User: The target is the Stage 0 sporulation protein A homolog from Carboxydothermus.

Target sequence: MQVLVADDQPGIRMLLKIILEQMGFGVHEAKNGQEAVEKALNIRPGLIIMDMRMPYKSGDEAIAEIHSFLPQTDFIVMTAYTAPEVLERIDRKKVFEVVAKPFDVEEFKMILNKYLKEKFPWKYSFV

Starting binder: SLSEAERRKPRAQLRDSKRELRINQEKLAEVKAKFKANKDGKRKKELQFEIRMVKLLIRVYRIIIRYLERLLA

Co-folded model of the target and the binder:
Amino acid sequence: MQVLVADDQPGIRMLLKIILEQMGFGVHEAKNGQEAVEKALNIRPGLIIMDMRMPYKSGDEAIAEIHSFLPQTDFIVMTAYTAPEVLERIDRKKVFEVVAKPFDVEEFKMILNKYLKEKFPWKYSFV
Amino acid sequence: SLSEAERRKPRAQLRDSKRELRINQEKLAEVKAKFKANKDGKRKKELQFEIRMVKLLIRVYRIIIRYLERLLA
């Protein structure tokens, strides 16, 4: 499965790439919301890990646009803002999980493992 | 083990990650000093959030460095 990681922090992108590649995924990177939309068109990823606060195009704008042509793509959203009005803008049908920033790296790994168990139960039965 | 050609990219990544770690460690000291000097409650909350984000980046780069050092060993 192909995963797109959209975050403007290069260290976070590199860390997530390392973790996801170790889980057997093909990983692509975007450093802003506009690049995320463009790359989603070409890559058609099954999962997008999306930072909600990026330059040029916000994560919620990018999610809405990507969903219009990839309705089956799952999202994991990262946000500094967990206020109710921000959470209300998130379409819960598309978003598997919302992760607060700053996040604990081990907690983020647990969220990824939960996603894998739910999406690919046949693969995870050996671990 | 990796060939010399395969080691070039991880070596560059390791150098860059060590530089980024140092930059963020210096940033942490700077932001902590601003936090101690500031009396405005709203500004202190913003600085405290920035401290937490910089601490995340420091941890992130430490993990990356450890991974790359093991890969290159």
């Amino acid at each position: 499965m192909q995963v797109l990681v959209a975050d403007d922090q290069p260290g976070i992108r590199m860390l997530l790439k390392i973790i996801l590649e170790q889980m057997g995924f093909g990983v692509h990177e975007a450093k802003n919301g506009q690049e995320a939309v463009e790359k989603a068109l070409n890559i058609r990823p099954g999962l997008i890990i999306m930072d909600m606060r990026m330059p040029y195009k916000s994560g919620d704008e990018a999610i809405a646009e990507i969903h219009s042509f990839l309705p089956q793509t799952d999202f994991i959203v990262m946000t500094a803002y967990t206020a109710p009005e921000v959470l209300e803008r998130i379409d819960r049908k598309k978003v598997f999980e919302v992760v607060a920033k700053p996040f604990d790296v081990e907690e983020f790994k647990m969220i990824l493992n939960k996603y894998l168990k739910e999406k690919f139960p046949w693969k995870y039965s050996f671990v | 083990s990796l060939s010399e050609a395969e080691r070039r990219k991880p070596r560059a990544q390791l150098r860059d990650s060590k530089r980024e770690l140092r930059i963020n460690q210096e940033k942490l000291a700077e932001v902590k000093a601003k936090f101690k000097a500031n009396k405005d409650g709203k500004r202190k909350k913003e600085l405290q959030f920035e401290i937490r984000m910089v601490k995340l980046l420091i941890r992130v780069y430490r993990i990356i460095i450890r991974y790359l050092e093991r890969l290159l060993a």

Expert: All the structures and binding effects discussed here are computed predictions, not measurements.

User: The first variant is M53->F/L56->K, in the binder's second helix. M53 lies against target K101 and P102, and L56 against target P102 and F103. Is predicted binding increased, decreased or unchanged?

Expert: Decreased, by a wide margin. The binder has no reliable pose, so its new contacts are unknown. A charge beside nonpolar target loop residues may be costly, as may the bulkier ring, but the two effects can't be separated.

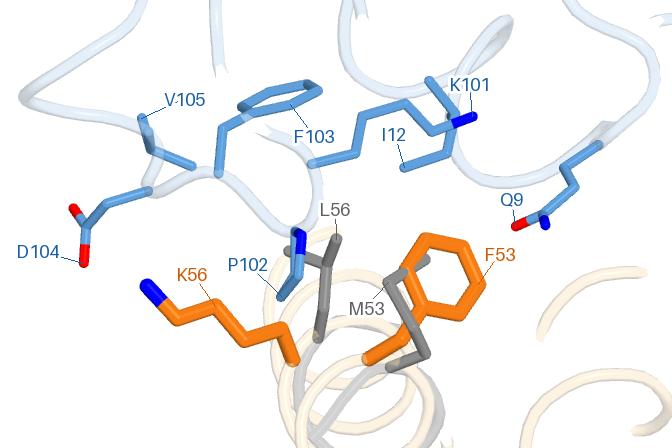
M53->F/L56->K near target K101, P102 and F103, with old side chains gray, new ones orange and target residues blue. Dashes in these pictures mark polar contacts in a single prediction; the text goes by what most predictions agree on, which may be fewer bonds.

User: True or false: L56->A, at that same leucine beside target P102 and F103, strengthens predicted binding.

Expert: False; it gets weaker. Alanine keeps target P102 but loses F103, and binder R52 leaves P102. This loop probably needs a longer nonpolar side chain to cover it.

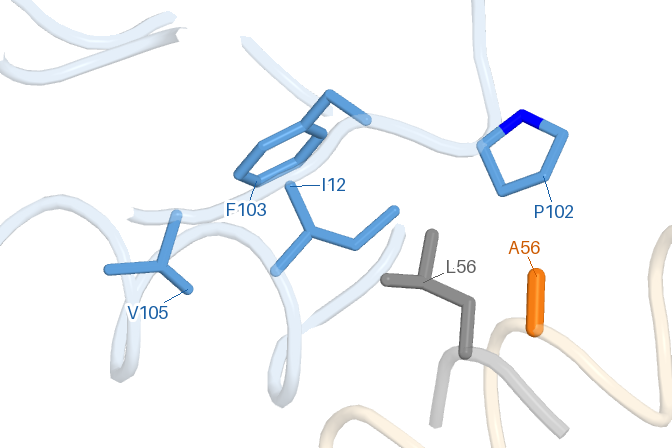
L56->A with target I12, P102 and F103.

User: In the second helix, L57 touches target I12 and Y67 touches target I18. Could L57->E/Y67->H cost the binder some of its predicted grip?

Expert: No, the modelled grip tightens, and this becomes the running best. E57 rests on target Q9 and hydrogen-bonds to the G11 backbone. H67 hydrogen-bonds to target Q22 and touches V105.

The pose also shifts. Binder K9 gains a salt bridge to target E21, binder Q13 reaches target I18, and binder F49 trades target A80 for R53. Binder R52 and M53 leave target P102 and K101, respectively. Polar partners at both ends of the site plausibly help, though neither substitution can take sole credit.

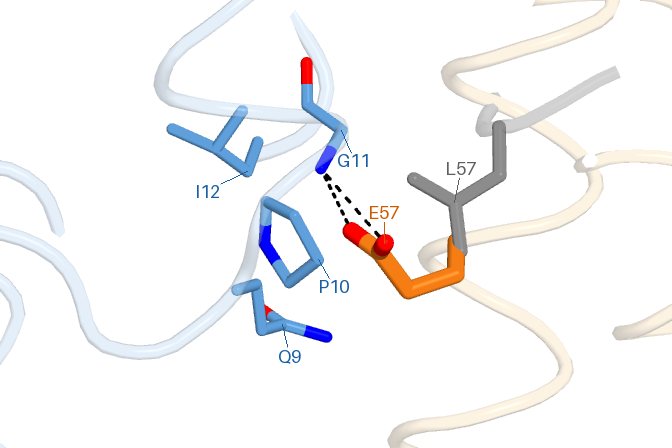
L57->E with target Q9, G11 and I12.

User: Binder I63 sits against L15, in a target helix. True or false: compared with the running best, I63->N changes predicted binding very little.

Expert: False; it deteriorates. Asparagine loses target L15 and only grazes F103 and D104. A polar amide is probably a poor partner for that leucine.

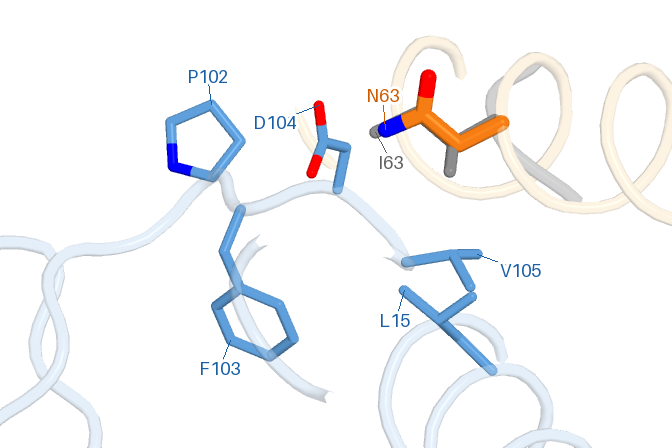
I63->N with target L15, F103 and D104.

User: H67 bonds to target Q22 and touches V105. Say we engineered H67->T into the binder. Predicted gain, loss or no real change?

Expert: A large loss. Threonine makes no lasting target contact, although binder I64 picks up target G11. It is likely too short to reach histidine's partners.

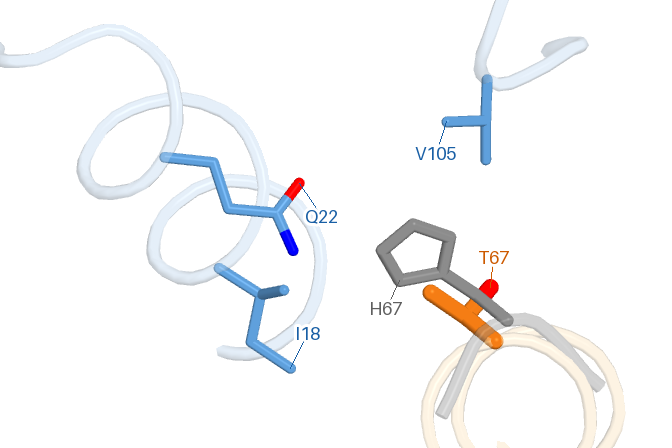
H67->T with target I18, Q22 and V105.

User: Binder F49 lies against target R53 and Y81, while E57 touches target Q9 and bonds to the G11 backbone. What would you anticipate from F49->D/E57->L?

Expert: A steep decline in predicted binding. D49 only brushes target Y81, and L57 keeps Q9 without the hydrogen bond. The binder also loses K9's salt bridge, Q13's contact with target I18 and M53's backbone bond to target Q9. Removing the ring, the carboxylate or both may loosen the whole pose.

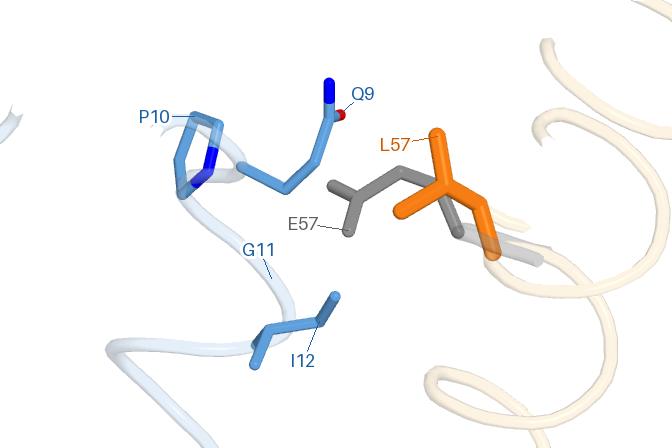
E57->L with target Q9, G11 and I12.

User: Binder R59, in the second helix, leans on target P102. How would you classify predicted binding with R59->V?

Expert: Sharply decreased. Valine still touches target P102, while binder H67 loses target V105. That hardly explains so large a drop, though valine's poor fit in helices may contribute.

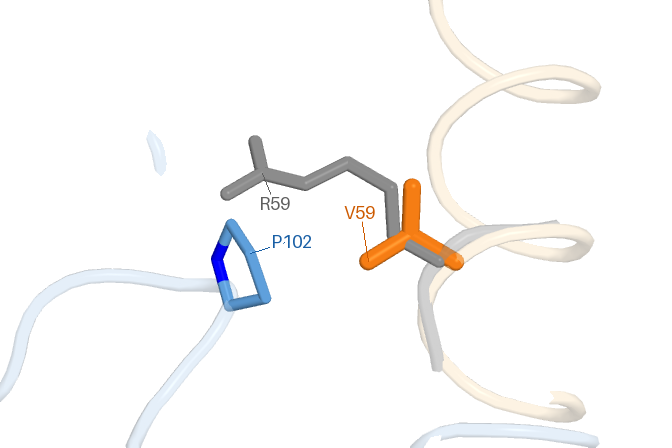
R59->V with target P102.

User: Binder Y61 covers target G11 and hydrogen-bonds to its backbone. True or false: Y61->M strengthens predicted binding.

Expert: False; it gets much weaker. Methionine still touches target G11 but loses the bond, and binder E57 leaves target Q9. Glycine leaves the backbone accessible, which probably suits a flat ring bearing a hydroxyl.

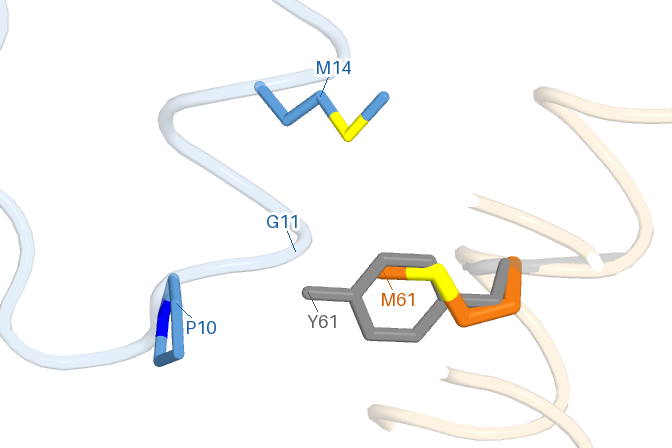
Y61->M with target P10, G11 and M14.

User: Binder L56 now meets target K101 and P102, and binder I64 meets target M14 and L15. Could L56->D/I64->Y weaken the predicted grip?

Expert: Yes, severely, and no dependable pose emerges. Aspartate removes nonpolar bulk, as the other substitutions at 56 do or offset with a charge, and tyrosine may crowd the target helix. Either could be responsible.

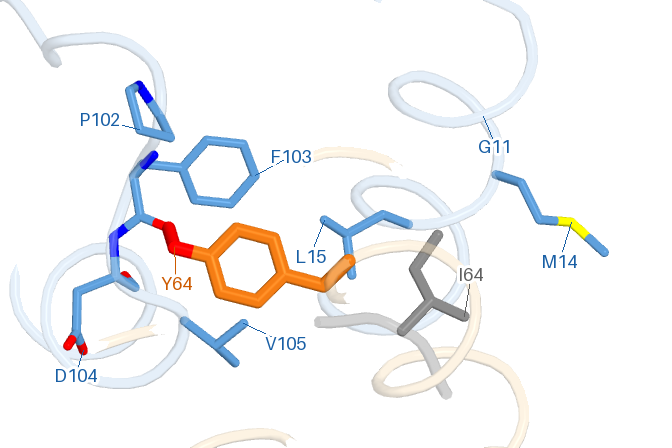
I64->Y with target G11, M14 and L15.

User: Y61->L/H67->N replaces the binder residues bonded to target G11 and Q22. True or false: predicted binding changes very little.

Expert: False; it deteriorates badly, and the binder's placement becomes uncertain. Leucine lacks the hydroxyl, and asparagine may not stand in for histidine's ring. This fits the earlier single substitutions at both positions.

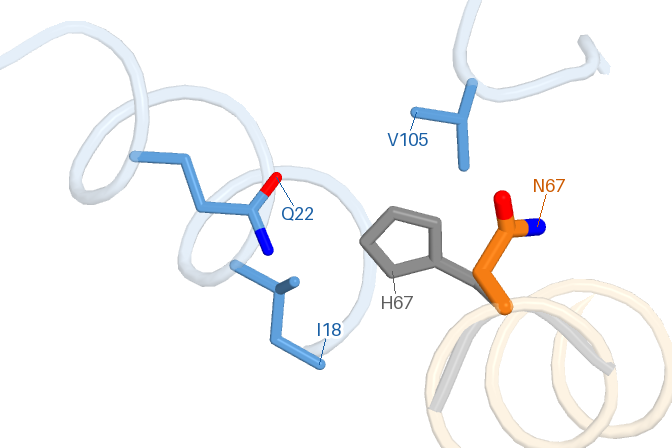
H67->N, with the variant laid onto the earlier design's pose, near target I18, Q22 and V105.

User: Q13, in the binder's first helix, touches target M14 and I18. With Q13->F, is the prediction gain, loss or no real change?

Expert: Loss. Phenylalanine keeps both partners, while binder L56 gains target Q9 and binder I63 gains target P102. The contacts don't account for the decline.

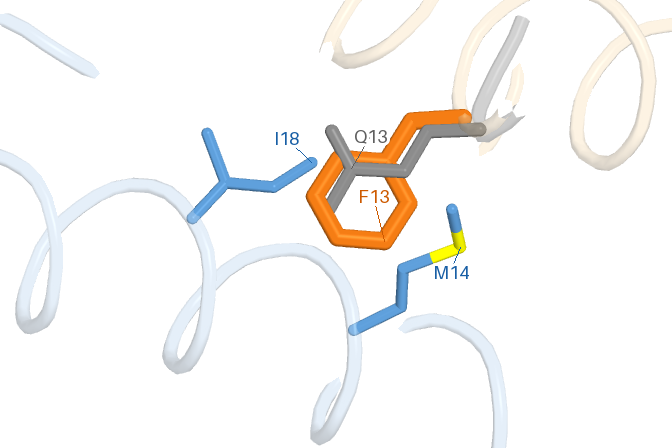
Q13->F with target M14 and I18.

User: Binder E57 and Y61 both bond to the target's G11 backbone. What would you anticipate from E57->D/Y61->N?

Expert: A large predicted decline, with no trustworthy pose. Both replacements are polar but shorter, so reach probably matters here, though their separate effects are unknown.

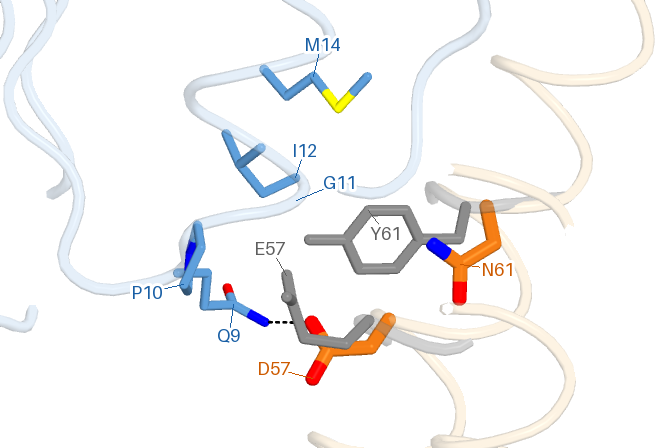
E57->D/Y61->N with target Q9, G11 and I12.

User: S17, in the binder's first helix, only skims target M14. Is predicted binding with S17->A increased, decreased or unchanged?

Expert: Increased, making this the running best. Alanine also just skims target M14, while binder I63 gains target P102. Small and favorable in helices, alanine may steady the binder without crowding the target.

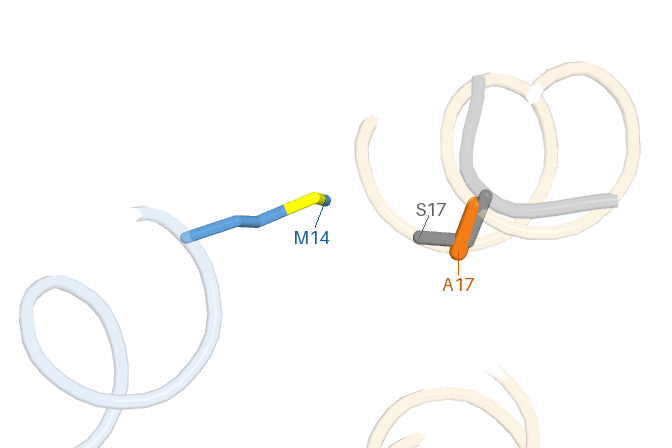
S17->A with target M14.

User: Binder M53 touches target Q9 and Y81, with a backbone hydrogen bond to Q9. True or false: M53->D strengthens predicted binding.

Expert: False; it is essentially unchanged, so the running best stands. Aspartate keeps the backbone bond and swaps the packing for a salt bridge to target R53, which binder F49 stops touching. The gains and losses may cancel.

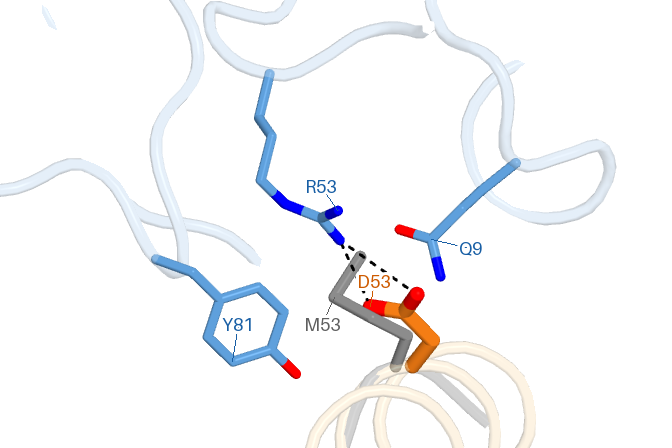
M53->D with target Q9, R53 and Y81.

User: Binder K36, in the first helix, has no stable target contact, and I63 now touches target L15 and P102. Could K36->A/I63->N cost some predicted grip?

Expert: Yes, it loosens. A36 also stays clear of the target, and N63 merely grazes target P102, F103 and D104. Binder R52 and M53 leave target Y81, and M53 stops resting on target Q9, which binder L56 picks up. Given its earlier result alone, I63->N is the likelier cause.

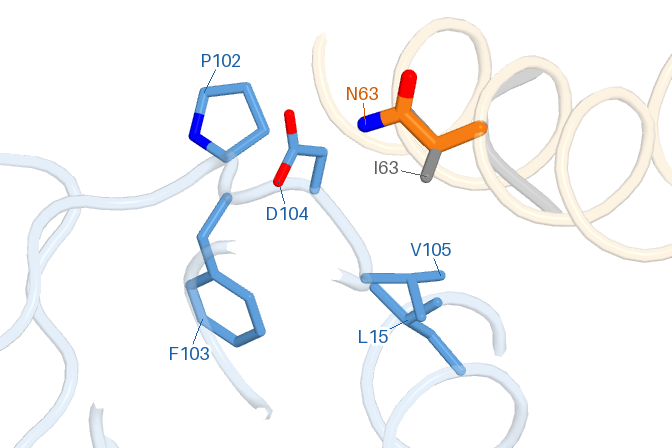
I63->N with target L15, P102, F103 and D104.

User: Binder V60 nestles among target G11, I12 and L15, and M53 still meets target Q9 and Y81. True or false: M53->D/V60->T changes predicted binding very little.

Expert: True, and neither is carried forward. T60 keeps valine's partners, probably because their shapes are so similar. D53 retains only its backbone bond, while binder L56 gains target Q9 and binder E57 adds a bond to the target's I12 backbone.

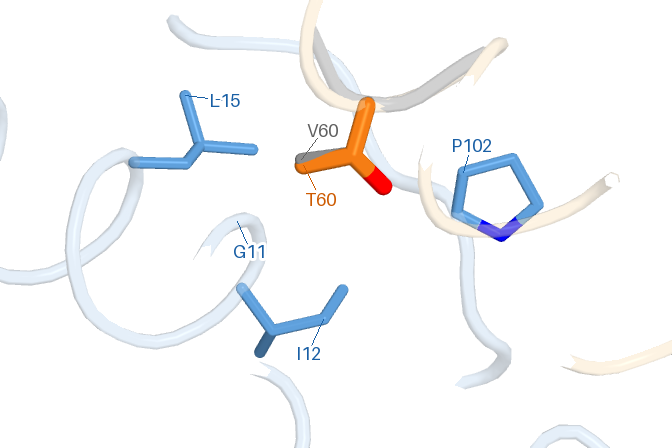
V60->T with target G11, I12 and L15.

User: Binder D16 and A17 each lightly touch target M14. Say we engineered D16->E/A17->Q. Predicted gain, loss or no real change?

Expert: A large loss. E16 has no consistent contact, and Q17 still only skims target M14. Binder Q13 loses target I18 and binder M53 stops resting on target Q9, though binder F49 gains target Y81 and E57 bonds to target Q9. The longer side chains may disturb how the first helix sits.

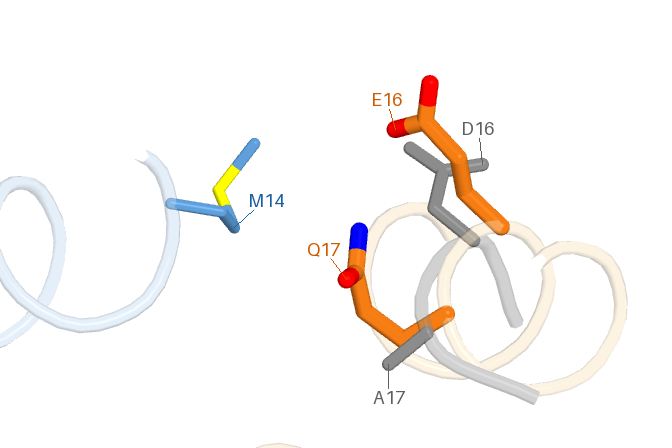
D16->E/A17->Q with target M14.

User: What would you anticipate from I63->F, at the binder isoleucine touching target L15 and P102?

Expert: A marked decline in predicted binding. Phenylalanine keeps target L15 but loses P102, and binder R52 and M53 leave target Y81. Together with the asparagine results, this suggests the spot needs both nonpolar character and a compact shape.

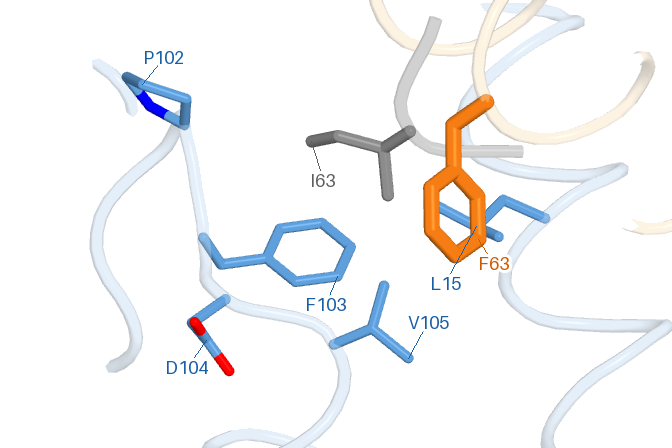
I63->F with target L15, P102 and F103.

User: How would you classify predicted binding with D16->E alone, at the binder aspartate grazing target M14?

Expert: Essentially unchanged, so it isn't kept. Glutamate makes fuller contact with target M14, to no clear benefit. That points to A17->Q, alone or in combination, as the source of the pair's loss.

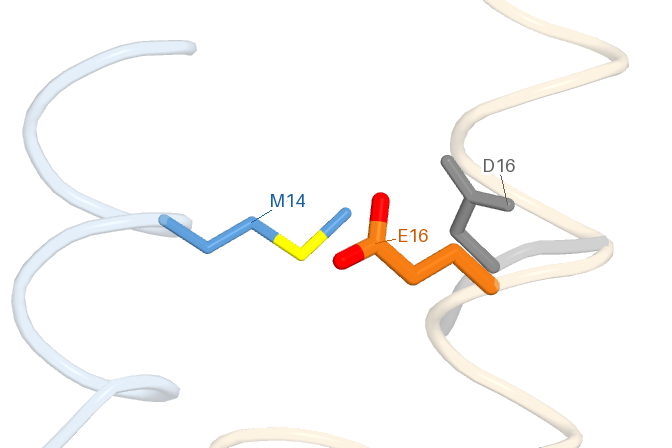
D16->E with target M14.

User: Which design is best overall, and what does this target want from a binder?

Expert: The best carries S17->A/L57->E/Y67->H. It has a confidently modelled interface and is predicted to bind far better than the start.

Final binder: SLSEAERRKPRAQLRDAKRELRINQEKLAEVKAKFKANKDGKRKKELQFEIRMVKLEIRVYRIIIRHLERLLA

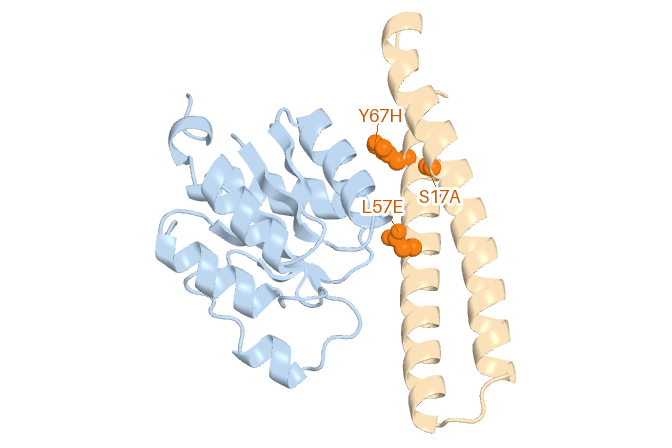
The whole final complex, with the target pale blue, the binder pale orange and side chains that differ from the start as orange spheres.

The predictions favor a second helix with compact, nonpolar side chains at its center. Binder L56, V60, I63 and I64 cover target G11, I12, M14, L15 and the loop at P102, with similarly shaped threonine tolerated at 60. Around them, the models favor polar groups with enough reach: binder E57 and Y61 for the target's G11 backbone, and binder H67 for target Q22. They also prefer arginine to valine at binder 59, and the best design retains F49 against target R53.

In the first helix, the predictions favor alanine at 17 and glutamine over phenylalanine at 13, with binder K9 pairing with target E21. Binder positions 16 and 53 accept glutamate and aspartate, respectively, without benefit.

They disfavor shrinking L56, making 63 polar or aromatic, and replacing Y61 or H67 with the non-aromatic residues tried. Charges at 56, aspartate at 49 or 57, tyrosine at 64 and glutamine at 17 also look risky, though that evidence comes only from paired substitutions.